# Substitutions in a minibinder against a DUF6894 protein

The target was a DUF6894 domain-containing protein from Sphingomonadaceae.

Target sequence: MTRYHLNLFNDTDILDEEGQDFPNIAAAVAEAVRSARDIIAEHVLTGRTIHLQHRMEVTDPEGRLLSTVRFGDVVRFEQ

Starting binder sequence: MRLTKSEMVELMEEIVEEAEKDGGVSEEDLDELKELLELVQEAMRKKRKRMTYLIFDMFNRLINRILN

Co-folded model of the target and the binder:
């Protein structure tokens, strides 16, 4: 188990001060993907703008950036 | 603006308190704000921490609707 911090960057940046323990970085990224999809799904259901440039960042306890999960990367649209 | 999760909850508490004093906020909107605050407070206490970001987003959207 390793501690990762899952931070949200949108109109108001929200920092995950406590962090969460995951088996590995892939598990932390999967949780960040689920968090982003939760927001997107709510916006779809309520007819609100989906902000594809918003993101989650996964860091270590020292604040080093390990992965970026862009909202536009967790859903797919077909033209 | 940059906040921790705890600071965001504190801000939500302040916003609900001010909305209760402001006669310009409907009873329905105030009830929705209070419900979201209760949900995020519970989520912070329990292992449902993933839901905090969704609740923050829903609260911010509701506030923006009320203020606009």
């Amino acid at each position: 188990m390793t501690r990762y911090h899952l931070n949200l960057f949108n109109d108001t940046d929200i920092l995950d001060e406590e962090g969460q323990d995951f088996p590995n970085i892939a598990a932390a990224v999967a949780e960040a993907v689920r968090s982003a999809r939760d927001i997107i799904a709510e916006h779809v259901l309520t007819g609100r703008t989906i902000h594809l440039q918003h993101r989650m960042e996964v860091t270590d306890p020292e604040g080093r950036l390990l992965s970026t999960v862009r909202f536009g990367d967790v859903v797919r649209f077909e033209q | 603006m940059r906040l921790t999760k705890s600071e965001m909850v504190e801000l939500m508490e302040e916003i609900v308190e001010e909305a209760e004093k402001d006669g310009g906020v409907s009873e329905e909107d105030l009830d929705e704000l209070k419900e979201l605050l209760e949900l995020v407070q519970e989520a912070m206490r329990k292992k449902r921490k993933r839901m905090t970001y969704l609740i923050f987003d829903m609260f911010n959207r509701l506030i923006n609707r009320i203020l606009n």

All structures and outcomes described here were predicted by computation, and none was measured.

## The binder's strand and first helix

The first design changed binder Leu3 to Tyr and Met8 to Tyr. Leu3, in a short strand, made backbone hydrogen bonds with target Asp13 and Leu15, while Met8, in the first helix, rested on target Ile14. The design ranked better than the start and became the incumbent. The existing contacts at both positions survived, and both tyrosines also reached target Thr12. Their rings probably covered more of the target strand's edge, though neither could be credited alone.

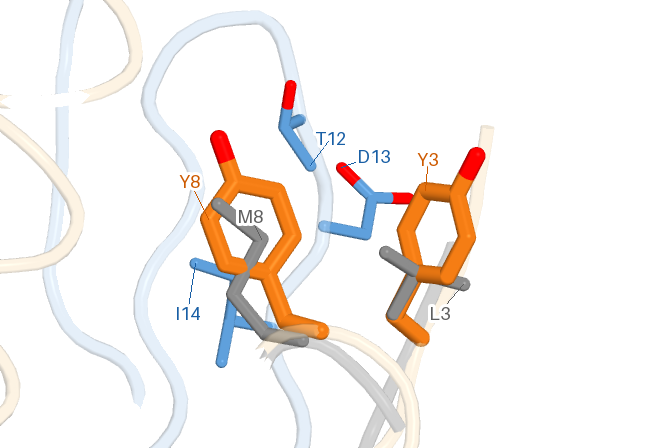
Binder Leu3 to Tyr and Met8 to Tyr near target Thr12, Asp13 and Ile14, with old side chains gray, new ones orange and target residues blue. Here and below, any dashes link polar atoms that lie close in one sampled model; the text follows the consensus of the predictions, so the two can differ.

## The binder's third helix

Next came binder Tyr53 to Trp. The tyrosine lay against target Leu6, Leu8 and Met56 and hydrogen-bonded to the Leu6 backbone. The substitution was predicted to weaken binding greatly. Tryptophan additionally touched target Asn7, Ile14 and Asp16, but lacked the hydrogen bond, and binder Met1 lost its backbone bond to target Asp13. The larger ring may have crowded the site despite touching more of it.

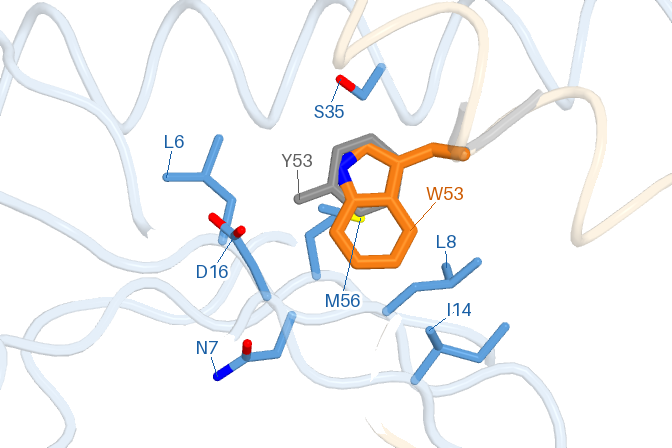
Binder Tyr53 to Trp among target Leu6, Asn7, Leu8, Ile14, Asp16, Ser35 and Met56.

Binder Phe56, which packed against target Ile14, was changed to Ala. This design ranked worse. Alanine scarcely reached Ile14, so the likely cost was the loss of hydrophobic cover over that residue.

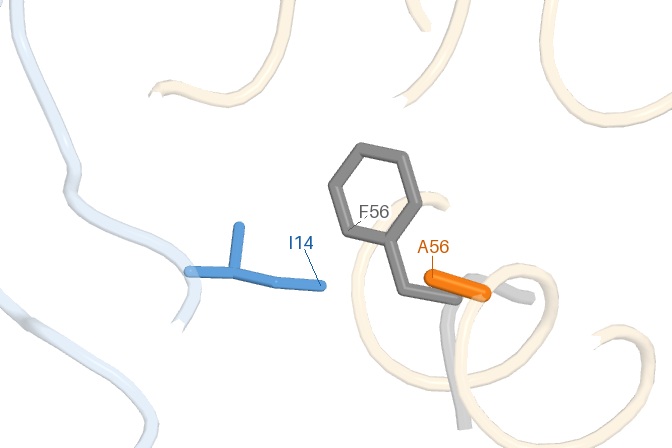
Binder Phe56 to Ala beside target Ile14.

Further along the helix, binder Arg61 to Gly removed a side chain that formed a salt bridge with target Asp11 and leaned on target His43. The change was predicted to stabilize the complex, and Gly61 was carried forward. Glycine only grazed target Arg48, but binder Lys5 gained a salt bridge with target Asp16, and binder Tyr53 gained packing and a hydrogen bond with target Ile14. Removing a bulky positive group near the target's own arginine may have let the binder settle more favorably.

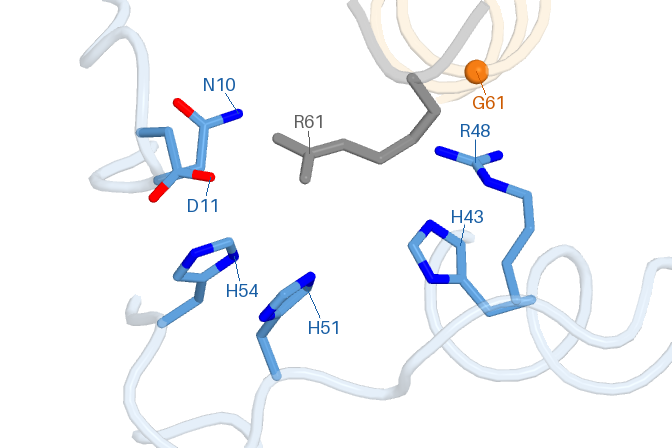
Binder Arg61 to Gly near target Asp11, His43 and Arg48.

The following design combined binder Arg50 to Lys with Asp57 to Glu. Arg50 lay along the target helix at Glu31, Arg34 and Ser35, forming a salt bridge with target Asp38. Asp57 packed against target Ile39, hydrogen-bonded to target His43 and paired with target Arg48. By the model, this design was less likely to bind. Lys50 retained only the Glu31 contact. Glu57 gained a hydrogen bond to target Asn10 but lost His43 and the Arg48 salt bridge. Both charges were conserved, suggesting that shape and reach mattered at one or both sites.

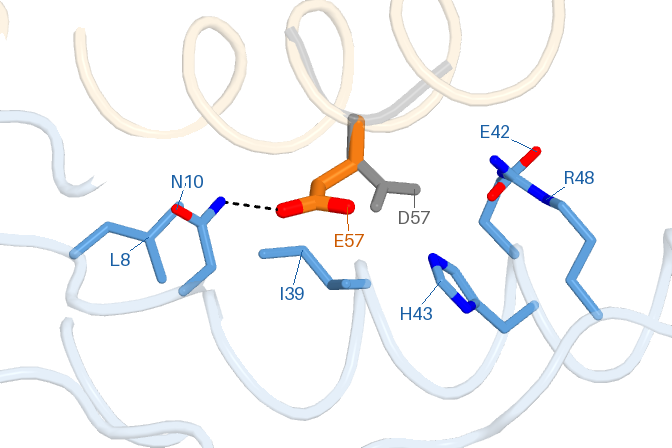
Binder Asp57 to Glu near target Asn10, Ile39, His43 and Arg48.

Binder Phe56 to Asp again replaced the ring lying on target Ile14. The design ranked far worse. Aspartate still touched Ile14, while binder Arg2 lost its contacts with target Asp13. A carboxylate against a hydrophobic residue, on a strand already bearing acidic groups, was probably more costly than the gap left by alanine.

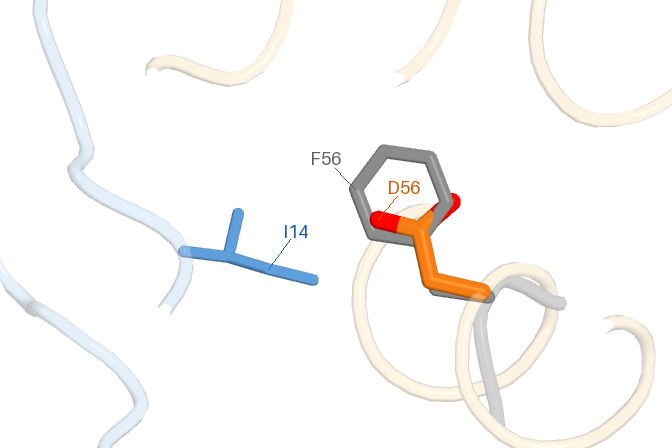
Binder Phe56 to Asp beside target Ile14.

## Contacts around the target's acidic strand

One design made three binder substitutions: Lys5 to Arg, Asp31 to Ala and Asn60 to Gln. Lys5 formed backbone bonds with target Leu15 and Glu17 and a salt bridge with target Asp16. Asp31, in the second helix, had no persistent target contact, and Asn60, in the third, only brushed target Arg48. Together they were predicted to strengthen binding, and all three entered the incumbent. Arg5 preserved the backbone bonds and salt bridge, Ala31 stayed off the interface, and Gln60 hydrogen-bonded to target Asn10. Glutamine's extra reach may have helped, but its contribution was not isolated.

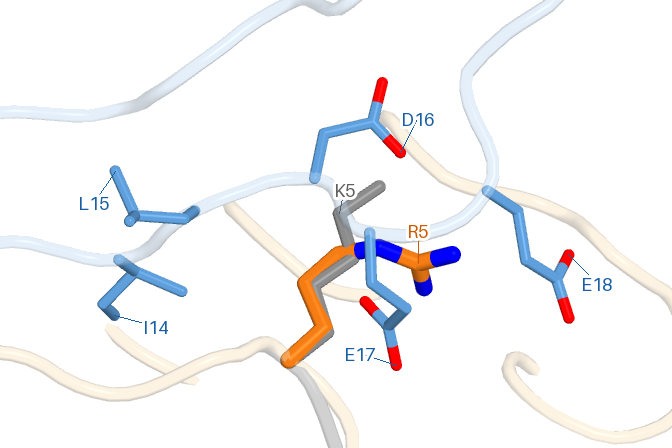
Binder Lys5 to Arg beside target Leu15, Asp16 and Glu17.

Binder Arg5 to Lys was then paired with Tyr8 to Ala. Arg5 held the salt bridge to target Asp16, and Tyr8 covered target Thr12 and Ile14. The pair ranked worse. Lys5 kept the backbone bonds but not the salt bridge, and Ala8 made no lasting contact. Lysine had formed that bridge in an earlier incumbent, so the missing ring was a plausible cause, though either change could have contributed.

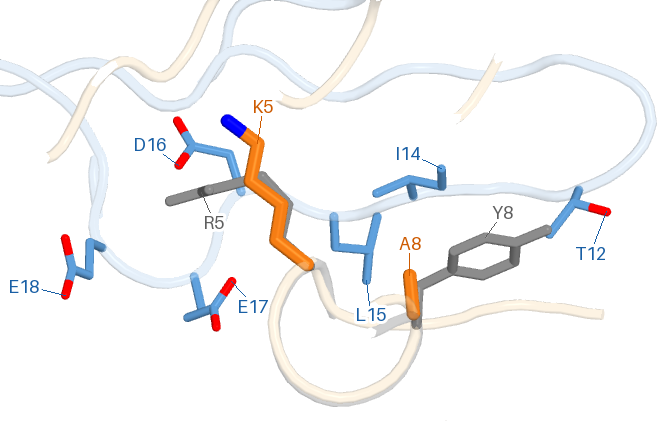
Binder Arg5 to Lys and Tyr8 to Ala near target Thr12, Ile14 and Asp16.

## Between the target's sheet and helix

Binder Tyr53 to Trp returned, accompanied by Met58 to Pro. Tyr53 now packed against target Leu6, Leu8, Ile14 and Met56 and still bonded to the Leu6 backbone, while Met58 touched target Glu42. The model predicted a strongly destabilized complex. Trp53 lost Leu6 altogether, and Pro58 hardly reached Glu42. Proline can distort a helix, but tryptophan alone had already caused a large drop, so any added penalty was uncertain.

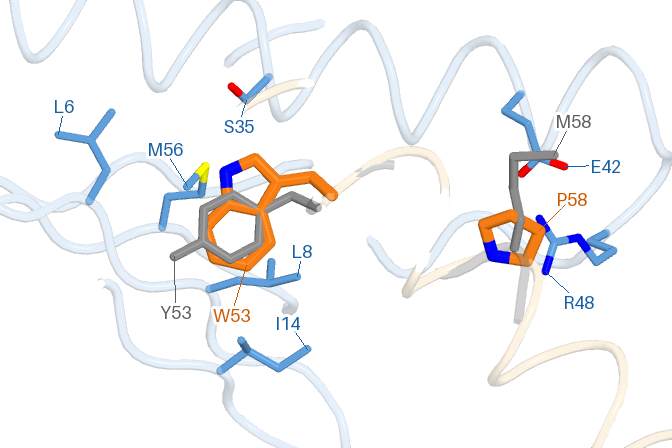
Binder Tyr53 to Trp and Met58 to Pro near target Leu6, Leu8, Ile14, Glu42 and Met56.

Another design carried binder Met1 to Ile and Tyr53 to Asp. The terminal Met1 made a backbone bond with target Asp13, and Tyr53 occupied the hydrophobic patch around target Leu8. Predicted binding weakened. Ile1 lost the backbone bond, Asp53 retained only Leu8, and binder Arg5 lost its backbone bond to target Leu15. A charge in that patch may have been unfavorable, although the effect could not be separated from that of Ile1.

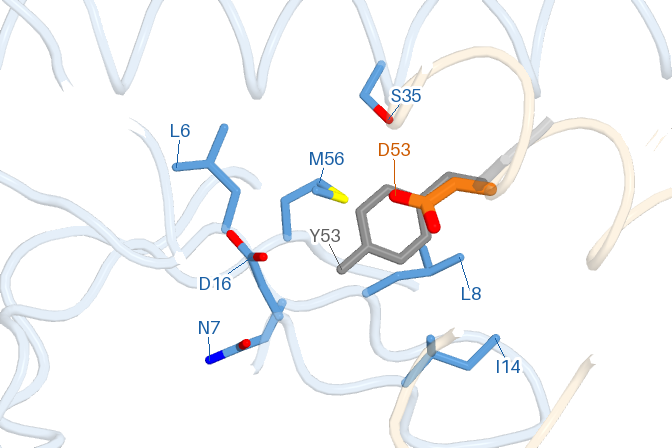
Binder Tyr53 to Asp among target Leu6, Leu8, Ile14 and Met56.

Binder Arg2 to Gly, Arg50 to Met and Phe56 to Ala were tested together. Arg2 packed against target Asp13 and Leu15 and formed a salt bridge with Asp13, Arg50 paired with target Asp38, and Phe56 covered target Ile14. This design was far less likely to bind, by the model. Gly2 and Ala56 made only glancing contacts, and Met50 touched target Leu6, Glu31 and Ser35 without a salt bridge. Ala56 alone had cost less against an earlier incumbent, suggesting that losing one or both arginines added to the drop.

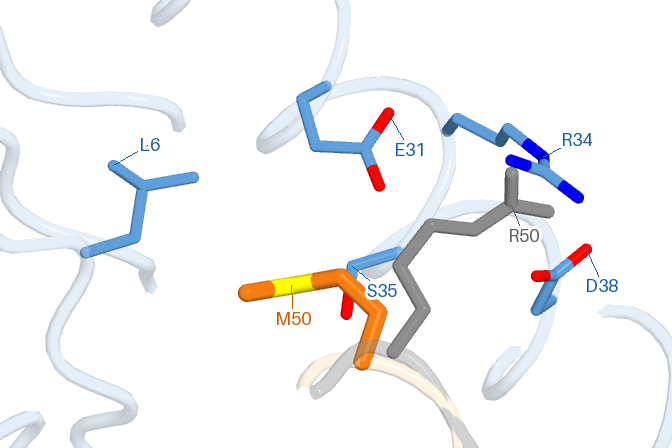
Binder Arg50 to Met near target Leu6, Glu31, Arg34, Ser35 and Asp38.

The next combination was binder Arg2 to Asn, Asp57 to Tyr and Met58 to Lys. Arg2 lay on target Asp13 and Leu15, Asp57 engaged target Ile39, His43 and Arg48, and Met58 rested on target Glu42. It ranked worse than the incumbent. Asn2 made little contact, and Lys58 touched Glu42 without forming a salt bridge. Tyr57 reached target Leu8, Asn10, His54 and Phe71, but gave up His43 and the Arg48 salt bridge. The new packing apparently did not offset the combined losses.

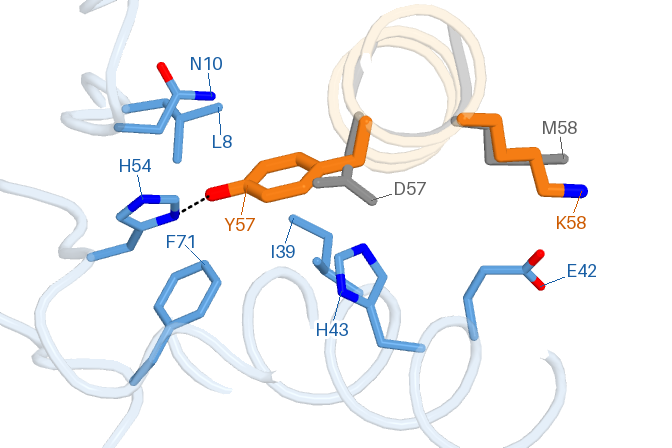
Binder Asp57 to Tyr and Met58 to Lys near target Ile39, Glu42, His43, His54 and Phe71.

Binder Tyr53 to Asn, made alone, removed the ring from target Leu6, Leu8, Ile14 and Met56, along with its bond to the Leu6 backbone. The ranking was essentially unchanged, and the incumbent stayed. Asn53 touched Leu8 and hydrogen-bonded to target Ser35. Binder Arg50 also gained a salt bridge with target Glu31, and binder Asp57 a hydrogen bond to target Asn10. Those two gains had also appeared with Asp53, so asparagine's neutrality and its Ser35 bond may have made the difference. An aromatic ring was evidently not essential here.

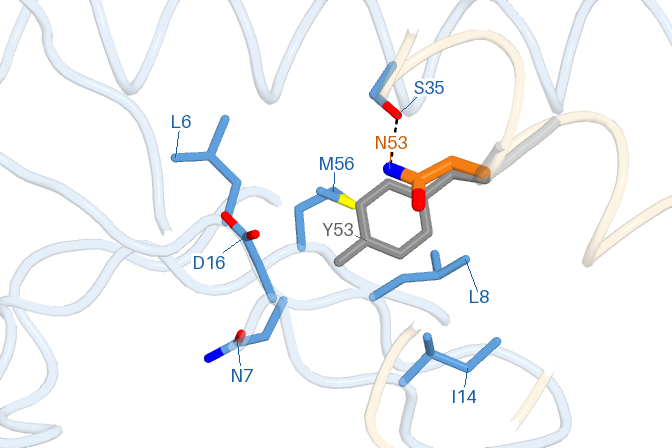
Binder Tyr53 to Asn near target Leu6, Leu8, Ile14, Ser35 and Met56.

## Side chains along the paired strands

Binder Tyr3, which packed against target Thr12 and made backbone bonds with target Asp13 and Leu15, was changed to Asp. The substitution was predicted to destabilize the complex. Asp3 kept the backbone bonds but lost Thr12, and binder Met1 and Arg2 each lost a contact with target Asp13. Aspartate's poor strand propensity, smaller size and charge near an acidic strand could all have contributed.

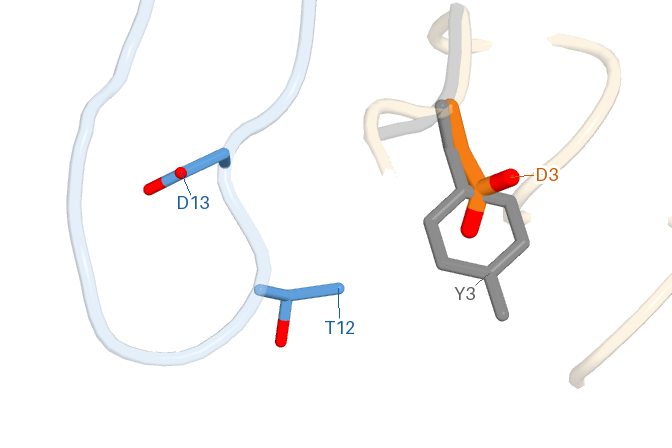
Binder Tyr3 to Asp beside target Thr12 and Asp13.

Binder Tyr3 to Ser came with Thr4 to Asn and Gln60 to Ser. The original side chains contacted target Thr12, Glu17 and Asn10, respectively. This design ranked worse. Asn4 added a hydrogen bond to Glu17, but Ser3 kept only its backbone bonds and Ser60 lost Asn10. The result was consistent with position 3 benefiting from a large side chain, without isolating that effect.

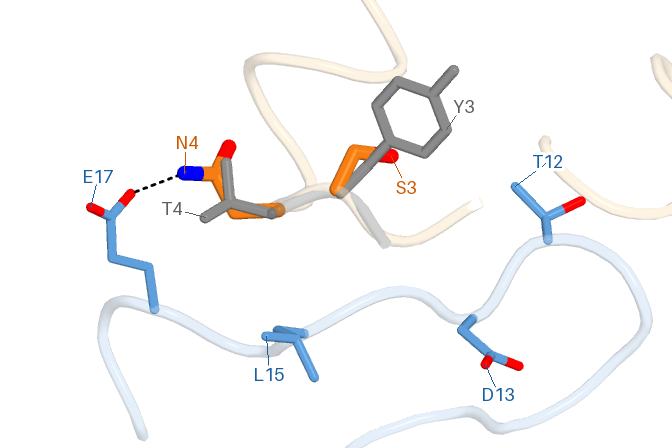
Binder Tyr3 to Ser and Thr4 to Asn near target Thr12, Asp13, Leu15 and Glu17.

Binder Arg2 to Lys altered the residue that packed against target Asp13 and Leu15 and formed a salt bridge with Asp13. Predicted binding stayed about the same, and Arg2 was retained. Lysine kept only the packing against Asp13, suggesting that this salt bridge was dispensable when a long, positive side chain remained.

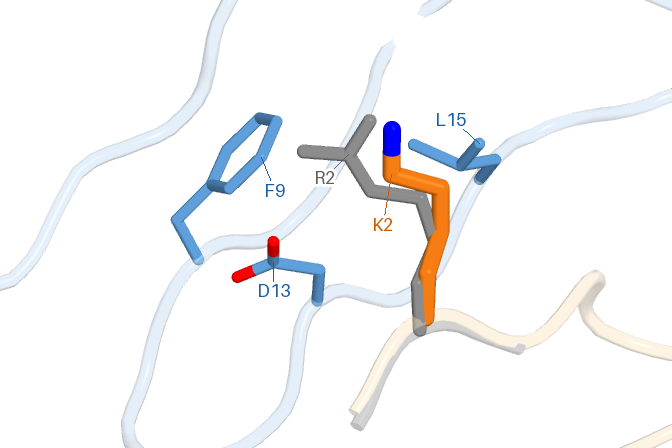
Binder Arg2 to Lys near target Phe9, Asp13 and Leu15.

## What the predictions favored

The best design carried Tyr3, Arg5, Tyr8, Ala31, Gln60 and Gly61. It ranked far better than the start, and its interface was predicted with confidence.

Final binder sequence: MRYTRSEYVELMEEIVEEAEKDGGVSEEDLAELKELLELVQEAMRKKRKRMTYLIFDMFQGLINRILN

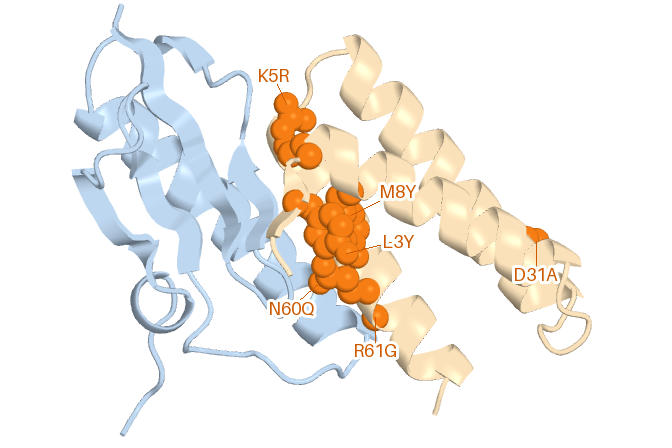
The final complex, with the target pale blue, the binder pale orange and side chains that differ from the start shown as orange spheres.

The predictions favored a binder whose backbone paired with target Asp13 and Leu15, with aromatic side chains at binder positions 3, 8 and 56 covering target Thr12 and Ile14. The evidence was clearest for Tyr3 and Phe56, which were each replaced alone. Long, positive side chains at binder positions 2 and 5 suited target Asp13 and Asp16.

On the binder's third helix, the favored arrangement placed Arg50 against target Asp38, Asp57 against target His43 and Arg48, and Gln60 against target Asn10, though these positions were only tested in combinations. Binder position 53, facing target Leu8, accepted tyrosine or asparagine, and position 61 did better with glycine than with arginine.

The predictions argued against tryptophan at binder position 53, alanine at 56 and aspartate at 3 or 56. Less certainly, they disfavored aspartate at 53 and proline at 58. Additional contacts alone were no guarantee of a better ranking.